# Mutating an antibody against a VapC9 PIN-like protein

The antibody in this study covers a largely helical face of its target, along with a neighbouring strand and loop, where charged side chains mix with hydrophobic ones. The target is a VapC9 PIN-like domain-containing protein from Candidatus Micrarchaeota. All structures and binding effects described here are computed, with none measured at the bench.

Target sequence: MLEAVLDTNFLMLAHQFHVDIFGELRELLGGYKAVTCEGVIRELQRLSLEKGDDSAAARYALKMLKMREVEVKSNAGEVDEWILEYCAKKGAVACTVDKELVEKLKKEGVRVVVLRGKSRLQLA

Starting antibody Fv: VH: EVKLVESGGGLVQPGGSLTLSCATSGFTFSKYDMYWVRQTPEKRLEWVAYIIASGSEKYYSDAVKGRFTISRDNAKNTLFLQMSRLKSEDTAVYYCARVQSFFSLYWGQGTSVTVSS VL: DVVMTQTPLSLPVSLGDQASISCRSSQSLLLLYLFSYVHWYLQKPGQSPKLLIYKTSDRASGVPDRFSGSGSGTDFTLKISRVEAEDLGVYFCSQNSYFFSVTFGGGTKLEIK

Backbone model:
């Protein structure tokens, strides 16, 4: 089954822009399995302890990950490096809004889902 | 083989200072978050400090905040704990620990710190 | 903060016995925004703690299948189906409701009657 790998800021889009990221991914990809890694969970937990809009978005992301039973993969090192290696090895789709990471992923031949405008997901 | 070797422990008077080191080998140190965890004479385990892989974010337990500083030298594969204004309740065996899968810990051998007049 | 209460403090056994150790958290680890795992460590005499069970029920590499972990919410259990001499020592549970804050149970000493 096709895997879609979710990074921290991509997960926070649901709250920040009122986007149903899982519904949008289903329309875009069809059948897929959402996955993330421990490093993303750690980053969301850190953000959830801060004040302001990022905290609210992070808490919502953690809630969605639990409710959707998103698989959490074990990782060592930096999240971006893990995403690059995992997606290249497994043929997974990467979901990120970090422009630098998008360019690195494209150079590795990894399909990338990005946010276009304020409300739509698109293959980059 | 993964190795974590603490050093720098010893006997120190209350109000004193001490710096602990943890020499690491057998893994890519710069990719792992690290802890200092201590074991009291009553054998209780307490986290002391946490540092992310890059060294840019550091967190402390309430018991040591403002008195202890965690740091790392990724070029030398070494973790540090600078301790100041030491109290008798800081007496413990101090372990460095590597964070691994699902926030489980891989522990070093420990170094003993005794704070006593 | 989440307090982990571990019982019993001392567990005398005969070799070959079944052993059960309980760890209870002061609040549920199923809260929607707390993404926590319970781990179990064994500290043998004169050694540092070593990971035994992680993620509540998964055995660490090299750990015999006589060790099993279970639980959810507030109540967590480590079971040893047949105690061997190499299993003696102090067992600790741990949790990390927030990624930088790890709390441990008070320990259970498994010892010969």
């Amino acid at each position: 089954m096709l895997e879609a790998v979710l990074d921290t800021n991509f997960l926070m889009l649901a709250h920040q822009f009122h986007v149903d990221i899982f519904g949008e991914l289903r329309e875009l990809l069809g059948g897929y399995k959402a996955v993330t890694c421990e490093g993303v969970i750690r980053e969301l937990q850190r953000l959830s302890l801060e004040k302001g809009d990022d905290s609210a978005a992070a808490r919502y992301a953690l809630k969605m990950l639990k409710m959707r039973e998103v698989e959490v993969k074990s990782n060592a090192g930096e999240v971006d490096e893990w995403i690059l290696e995992y997606c290249a090895k497994k043929g997974a789709v990467a979901c990120t809004v970090d422009k630098e990471l998008v360019e690195k992923l494209k150079k590795e031949g990894v399909r990338v889902v990005v946010l276009r405008g304020k409300s739509r997901l698109q293959l980059a | 083989e993964v190795k974590l070797v603490e050093s720098g422990g010893g006997l120190v008077q209350p109000g004193g200072s001490l710096t602990l080191s943890c020499a690491t080998s057998g893994f890519t140190f710069s990719k792992y978050d690290m802890y200092w965890v201590r074991q009291t004479p009553e054998k209780r385990l307490e986290w002391v400090a946490y540092i992310i892989a890059s060294g840019s974010e550091k967190y402390y337990s309430d018991a040591v905040k403002g008195r202890f500083t965690i740091s790392r030298d990724n070029a030398k594969n070494t973790l540090f704990l600078q301790m100041s204004r030491l109290k008798s309740e800081d007496t413990a065996v101090y372990y460095c620990a590597r964070v691994q899968s699902f926030f489980s810990l891989y522990w070093g051998q420990g170094t003993s710190v005794t704070v006593s007049s | 903060d989440v307090v982990m209460t571990q019982t019993p403090l001392s567990l005398p056994v005969s070799l070959g016995d079944q052993a059960s150790i309980s760890c209870r958290s002061s609040q549920s680890l199923l809260l929607l925004y707390l993404f926590s795992y319970v781990h179990w460590y064994l500290q043998k005499p004169g050694q540092s703690p070593k990971l035994l069970i992680y993620k509540t029920s998964d055995r660490a590499s090299g750990v015999p299948d006589r060790f099993s972990g279970s639980g959810s919410g507030t109540d967590f259990t480590l079971k040893i189906s047949r105690v061997e001499a190499e299993d003696l020592g102090v067992y600790f549970c741990s949790q990390n409701s927030y990624f930088f804050s790890v709390t441990f149970g008070g320990g259970t000493k498994l010892e010969i009657k």

Antibody residues are marked HC (heavy chain) or LC (light chain) and numbered sequentially along each chain; unmarked residues belong to the target. Each design is compared with the template, the best design up to that point.

1. What happens with tyrosine in place of HC Asp33 and glutamine in place of HC Tyr59? The predicted effect is negative. In the template, HC Asp33 forms a salt bridge with Arg42, while HC Tyr59 grazes Arg46. Removing the charge may be costly, but two residues change and the model cannot place this antibody reliably.

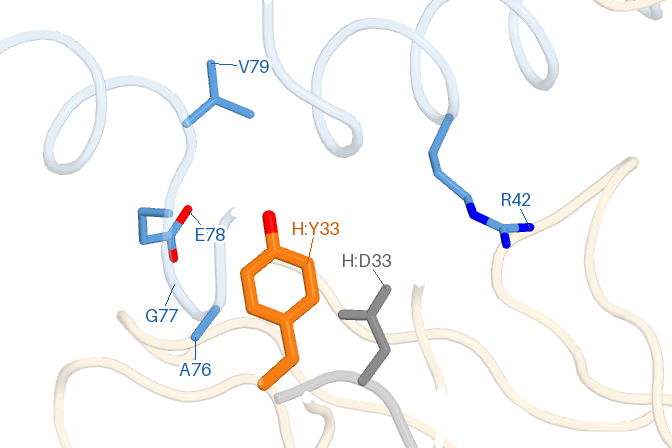
Tyrosine in place of HC Asp33 near Arg42 and Glu78, with the old side chain gray, the new one orange and target residues blue. Here and below, any dashes link polar atoms that lie close in one sampled model; the discussion ignores those that don't recur across predictions.

2. How about histidine in place of HC Tyr50, with alanine in place of LC Tyr37? This design ranks lower. HC Tyr50 only brushes Arg42, and LC Tyr37 has no stable contact with the target. With no dependable structure for the new complex, contacts leave the drop unexplained.

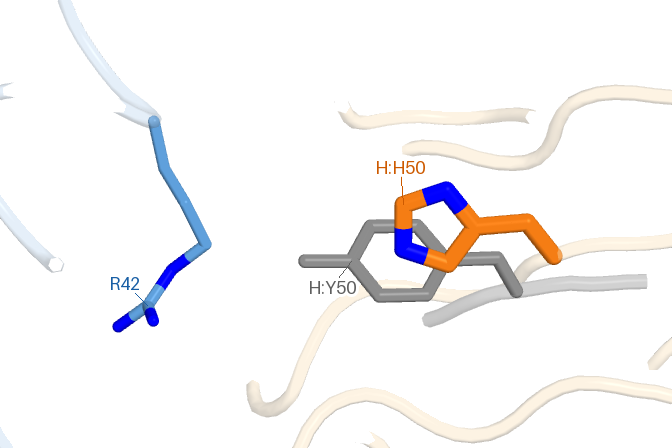
Histidine in place of HC Tyr50, beside Arg42.

3. What do phenylalanine in place of HC Tyr59 and serine in place of LC Phe35 do? They are predicted to weaken binding greatly, and the binding mode becomes uncertain. HC Tyr59 loses just a hydroxyl, whereas LC Phe35 loses a ring that rests against Ile41, Lys66 and Val72. That lost packing is a plausible cause, though neither mutation is tested alone.

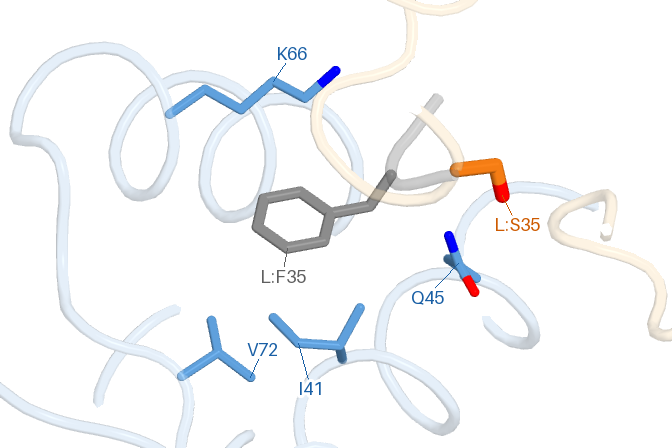
Serine in place of LC Phe35, overlaid on the template's pose near Ile41, Lys66 and Val72.

4. Does phenylalanine in place of LC Leu32 make a difference? It is predicted to be harmless, ranking about level with the template. Neither side chain at this CDR-L1 position holds a lasting contact with the target, so the ring appears to add little. The template stays.

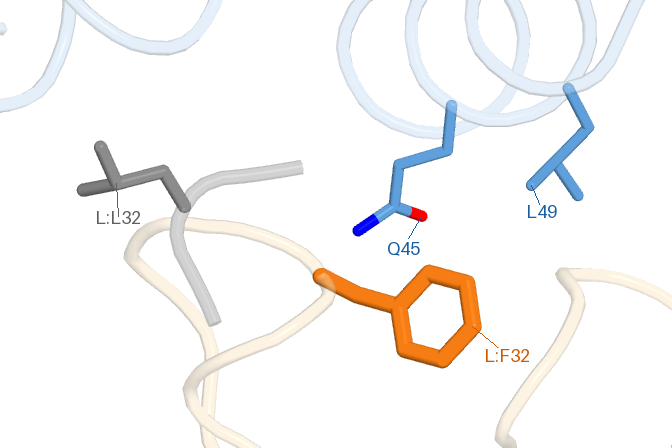
Phenylalanine in place of LC Leu32 near Gln45 and Leu49, with the old binder overlaid on the new pose.

5. What about arginine in place of LC Tyr37? The mutation is predicted to be harmful. The tyrosine makes no consistent target contact, and the arginine design has no reliable placement. Extra positive charge near Arg42 could be unwelcome, or the ring may support the antibody's own loops, which would also fit design 2.

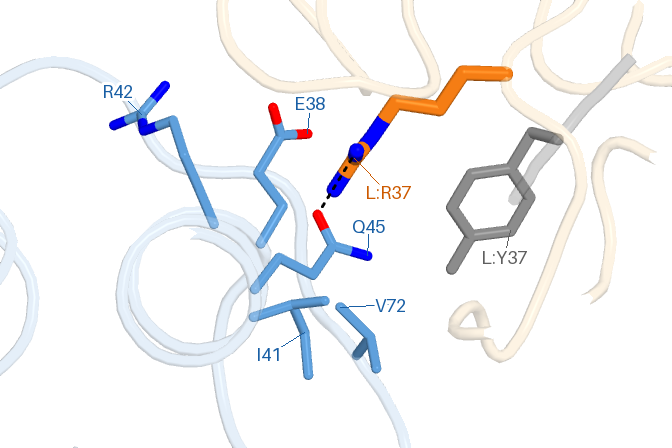
Arginine in place of LC Tyr37, near Glu38, Ile41 and Arg42.

6. How does methionine in place of LC Leu30 fare? It ranks lower. This CDR-L1 leucine does not regularly touch the target, and the methionine version yields no trustworthy complex. Contacts offer no explanation for the cost of so mild a swap.

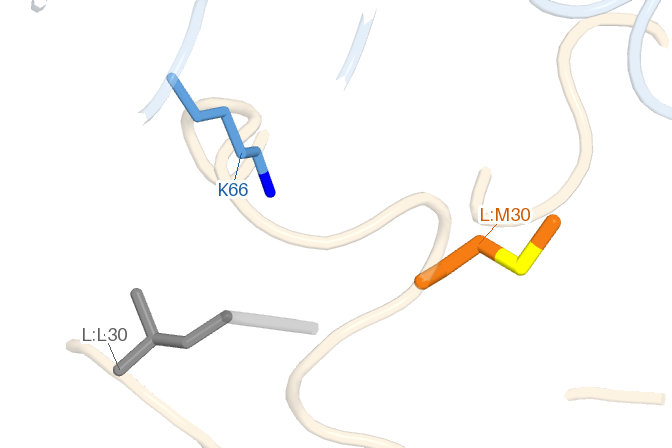
Methionine in place of LC Leu30, overlaid on the template's pose near Lys66.

7. What follows from proline in place of LC Leu32 and glycine in place of LC Leu34? Binding is predicted to weaken. LC Leu32 has no firm contact, but the backbone of LC Leu34 hydrogen-bonds to Lys66. Proline restricts a backbone and glycine loosens it, so CDR-L1 may change shape, though the new complex is too uncertain to tell.

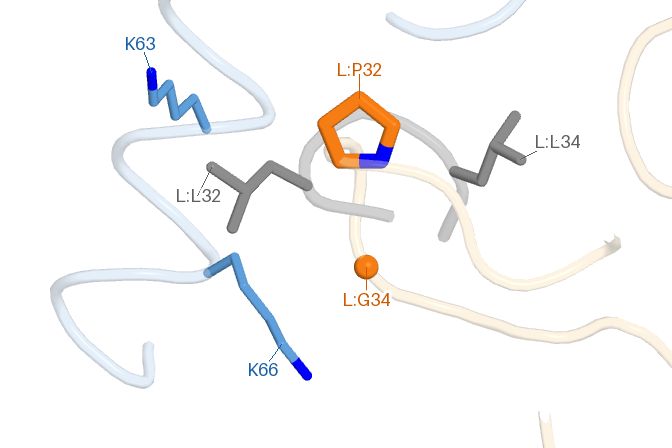
Proline in place of LC Leu32 and glycine in place of LC Leu34, near Lys63 and Lys66.

8. What does valine in place of LC Tyr33 do? It is predicted to strengthen binding greatly, and this design becomes the template. The tyrosine has no settled contact, while the valine lies against Lys66 and LC Phe35 leaves Val72. A compact hydrophobic group may suit the lysine's hydrocarbon stem and let CDR-L1 seat differently.

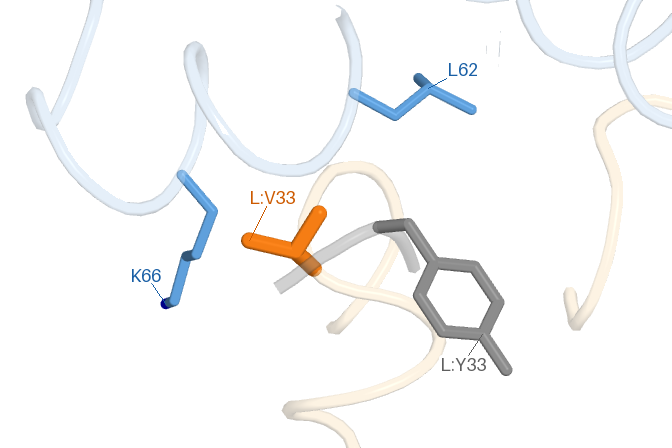
Valine in place of LC Tyr33 near Leu62 and Lys66, with the old binder overlaid on the new pose.

9. How about phenylalanine in place of HC Gln100, with leucine in place of LC Ser97? The predicted effect is positive, and both mutations join the template. Before and after, HC position 100 just skims Glu38 and LC position 97 just skims Gln45. Both CDR3 loops become more hydrophobic, but the contacts do not reveal why this helps or which mutation matters.

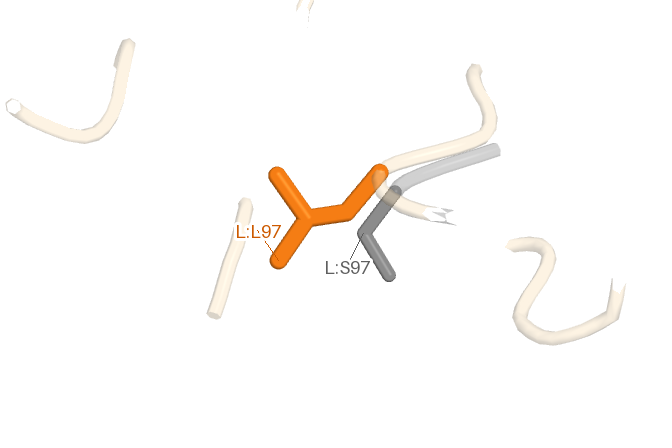
Leucine in place of LC Ser97, with no target residue close enough to be drawn.

10. What happens with asparagine in place of HC Tyr50 and serine in place of LC Val33? The design ranks far lower. HC position 50 loses its faint contact with Arg42. LC Val33 only grazes Lys66 in the current template, and the serine meets Gln45 instead, while LC Leu34 moves from Ile41 to Lys63. CDR-L1 seems to rearrange, though either mutation could cause the drop.

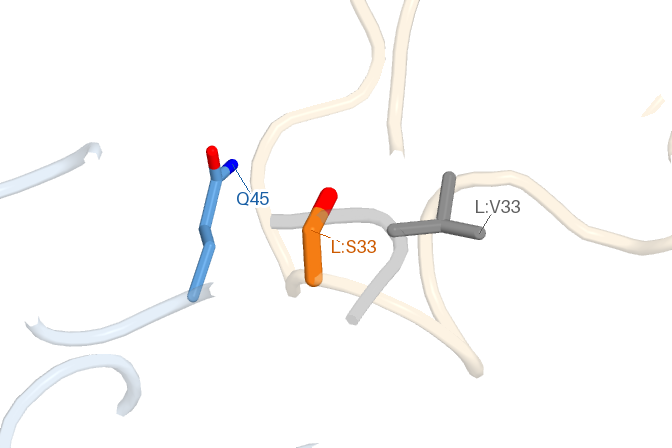
Serine in place of LC Val33 near Gln45, with the old binder overlaid on the new pose.

11. And tyrosine in place of HC Ile52? It is predicted to be helpful and is carried forward. The isoleucine in CDR-H2 has no stable partner, but the tyrosine lies against both Arg42 and Arg46. HC Asp33 also gains packing on Arg42. Aromatic rings pair well with arginine's flat, charged end, which may outweigh the loss of the salt bridge between HC Glu57 and Arg46.

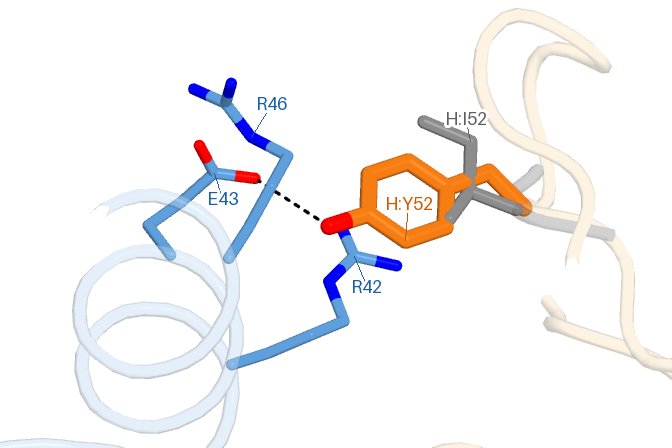
Tyrosine in place of HC Ile52, near Arg42, Glu43 and Arg46.

12. What is the effect of serine in place of LC Phe100? The predicted effect is strongly negative. This CDR-L3 ring packs against Leu49, and the serine does not. The antibody shifts, picking up contacts with Glu78 and Glu85 but losing packing on Arg42 and Arg46 and the hydrogen bond from HC Ser101 to Ser74. The hydrophobic contact probably helps hold the whole arrangement.

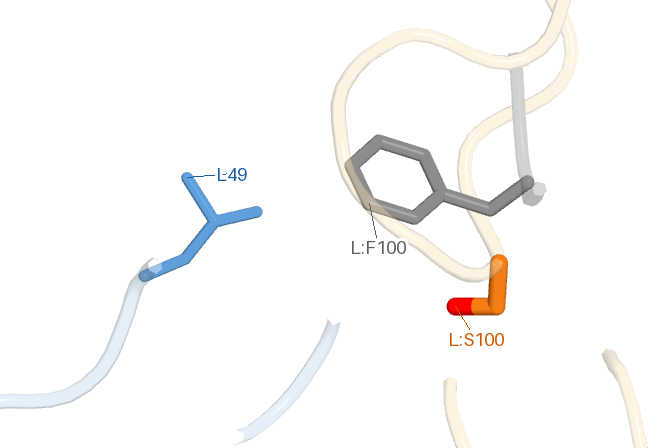
Serine in place of LC Phe100, beside Leu49.

13. What about phenylalanine in place of HC Tyr50 and methionine in place of HC Tyr59? Together they are predicted to be very harmful. The tyrosines' light contacts with Arg42 and Arg46 vanish, and the antibody moves. LC Phe35 gains Leu62 and Lys66, but HC Asp33, HC Tyr52 and HC Glu57 each lose packing on an arginine. One or both tyrosines may help organize their neighbours.

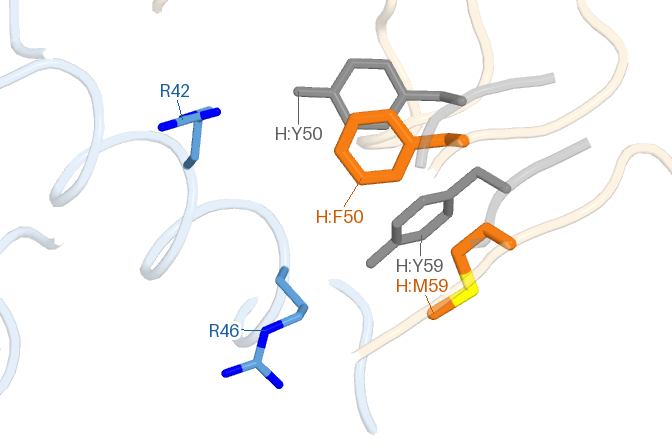
Phenylalanine in place of HC Tyr50 and methionine in place of HC Tyr59, near Arg42 and Arg46.

14. How do leucine in place of HC Ala53 and isoleucine in place of LC Leu32 fare? The design ranks higher and becomes the template. HC Leu53 reaches Gly77 and Glu78, where alanine has no regular contact. LC Leu32 by now touches Gln45, and isoleucine adds Leu62. HC Tyr52 gains a hydrogen bond to Glu78 and HC Glu57 forms salt bridges with both arginines, although HC Asp33 stops packing on Arg42. A closer fit at either site could explain the gain.

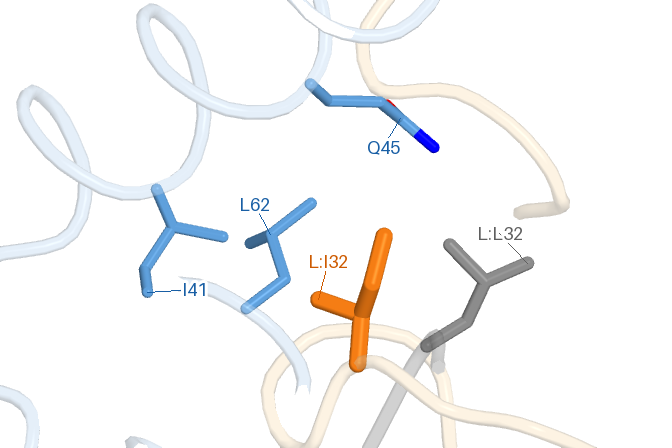
Isoleucine in place of LC Leu32, near Ile41, Gln45 and Leu62.

15. What comes of leucine in place of HC Tyr52 and lysine in place of HC Tyr59? Binding is predicted to weaken sharply, and neither new residue keeps hold of the target. Gone are HC Tyr52's packing on Arg42 and Glu78, its hydrogen bond, and HC Tyr59's slight contact with Arg46. HC Glu57 also loses Arg42, and LC Ile32 loses Gln45, while LC Phe35 gains Ile41. Losing the ring at HC position 52 fits design 11, but lysine near the arginines may contribute.

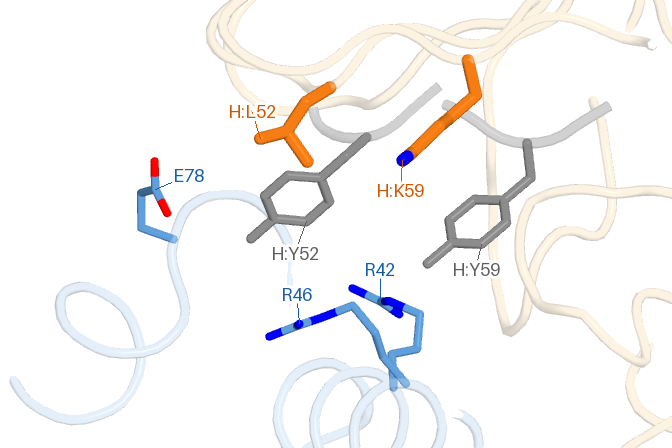
Leucine in place of HC Tyr52 and lysine in place of HC Tyr59, near Arg42, Arg46 and Glu78.

16. Does threonine in place of HC Ser54 matter? The predicted effect is neutral, so the template stays. Both side chains only brush Glu78. The hydrogen bond from HC Tyr52 to Glu78 disappears without a clear penalty, suggesting it is not essential.

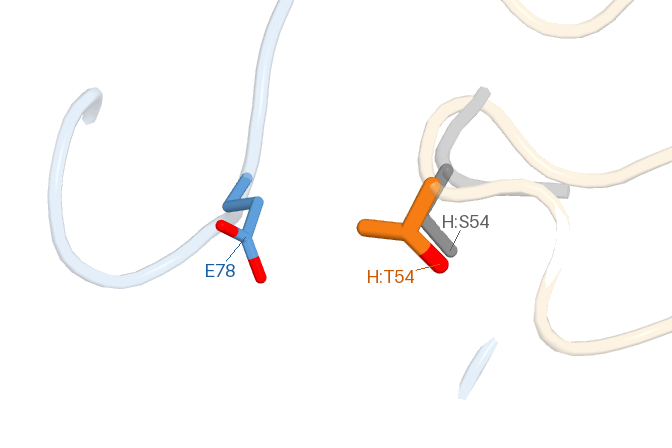
Threonine in place of HC Ser54, beside Glu78.

The best overall is design 14, which ranks far above the start and has a confidently predicted interface. It carries HC Tyr52, HC Leu53, HC Phe100, LC Ile32, LC Val33 and LC Leu97.

Final sequence: VH: EVKLVESGGGLVQPGGSLTLSCATSGFTFSKYDMYWVRQTPEKRLEWVAYIYLSGSEKYYSDAVKGRFTISRDNAKNTLFLQMSRLKSEDTAVYYCARVFSFFSLYWGQGTSVTVSS VL: DVVMTQTPLSLPVSLGDQASISCRSSQSLLLIVLFSYVHWYLQKPGQSPKLLIYKTSDRASGVPDRFSGSGSGTDFTLKISRVEAEDLGVYFCSQNLYFFSVTFGGGTKLEIK

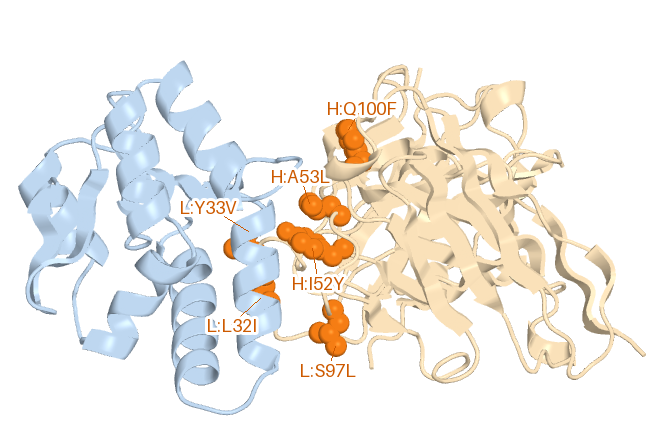
The final complex, with the target pale blue, the antibody pale orange and the mutated side chains as orange spheres.

So what does this target want? Around Arg42 and Arg46, the predictions favor aromatic rings and an acid, supplied by HC Tyr52, HC Phe103, LC Phe99 and HC Glu57. Along Ile41, Gln45, Leu49, Leu62 and Lys66, they favor hydrophobic side chains: LC Ile32, LC Val33, LC Leu34, LC Phe35 and LC Tyr98. The clearest single gains come from a compact valine at LC position 33 and a tyrosine at HC position 52.

The loop from Ala76 to Glu78 is covered by HC Lys31, HC Tyr32 and HC Leu53. Hydrogen bonds complete the modelled fit, from HC Ser101 to Glu38 and Ser74, and through the antibody's backbone to Glu38, Gln45, Lys66 and Gly77.

The predictions argue against serine at LC position 100, arginine at LC position 37 and methionine at LC position 30. They also favor keeping HC Asp33, HC Tyr50, HC Tyr59 and LC Phe35, and avoiding proline and glycine in CDR-L1, though that evidence comes only from paired mutations. On this surface, a residue with little direct contact is not necessarily free to change.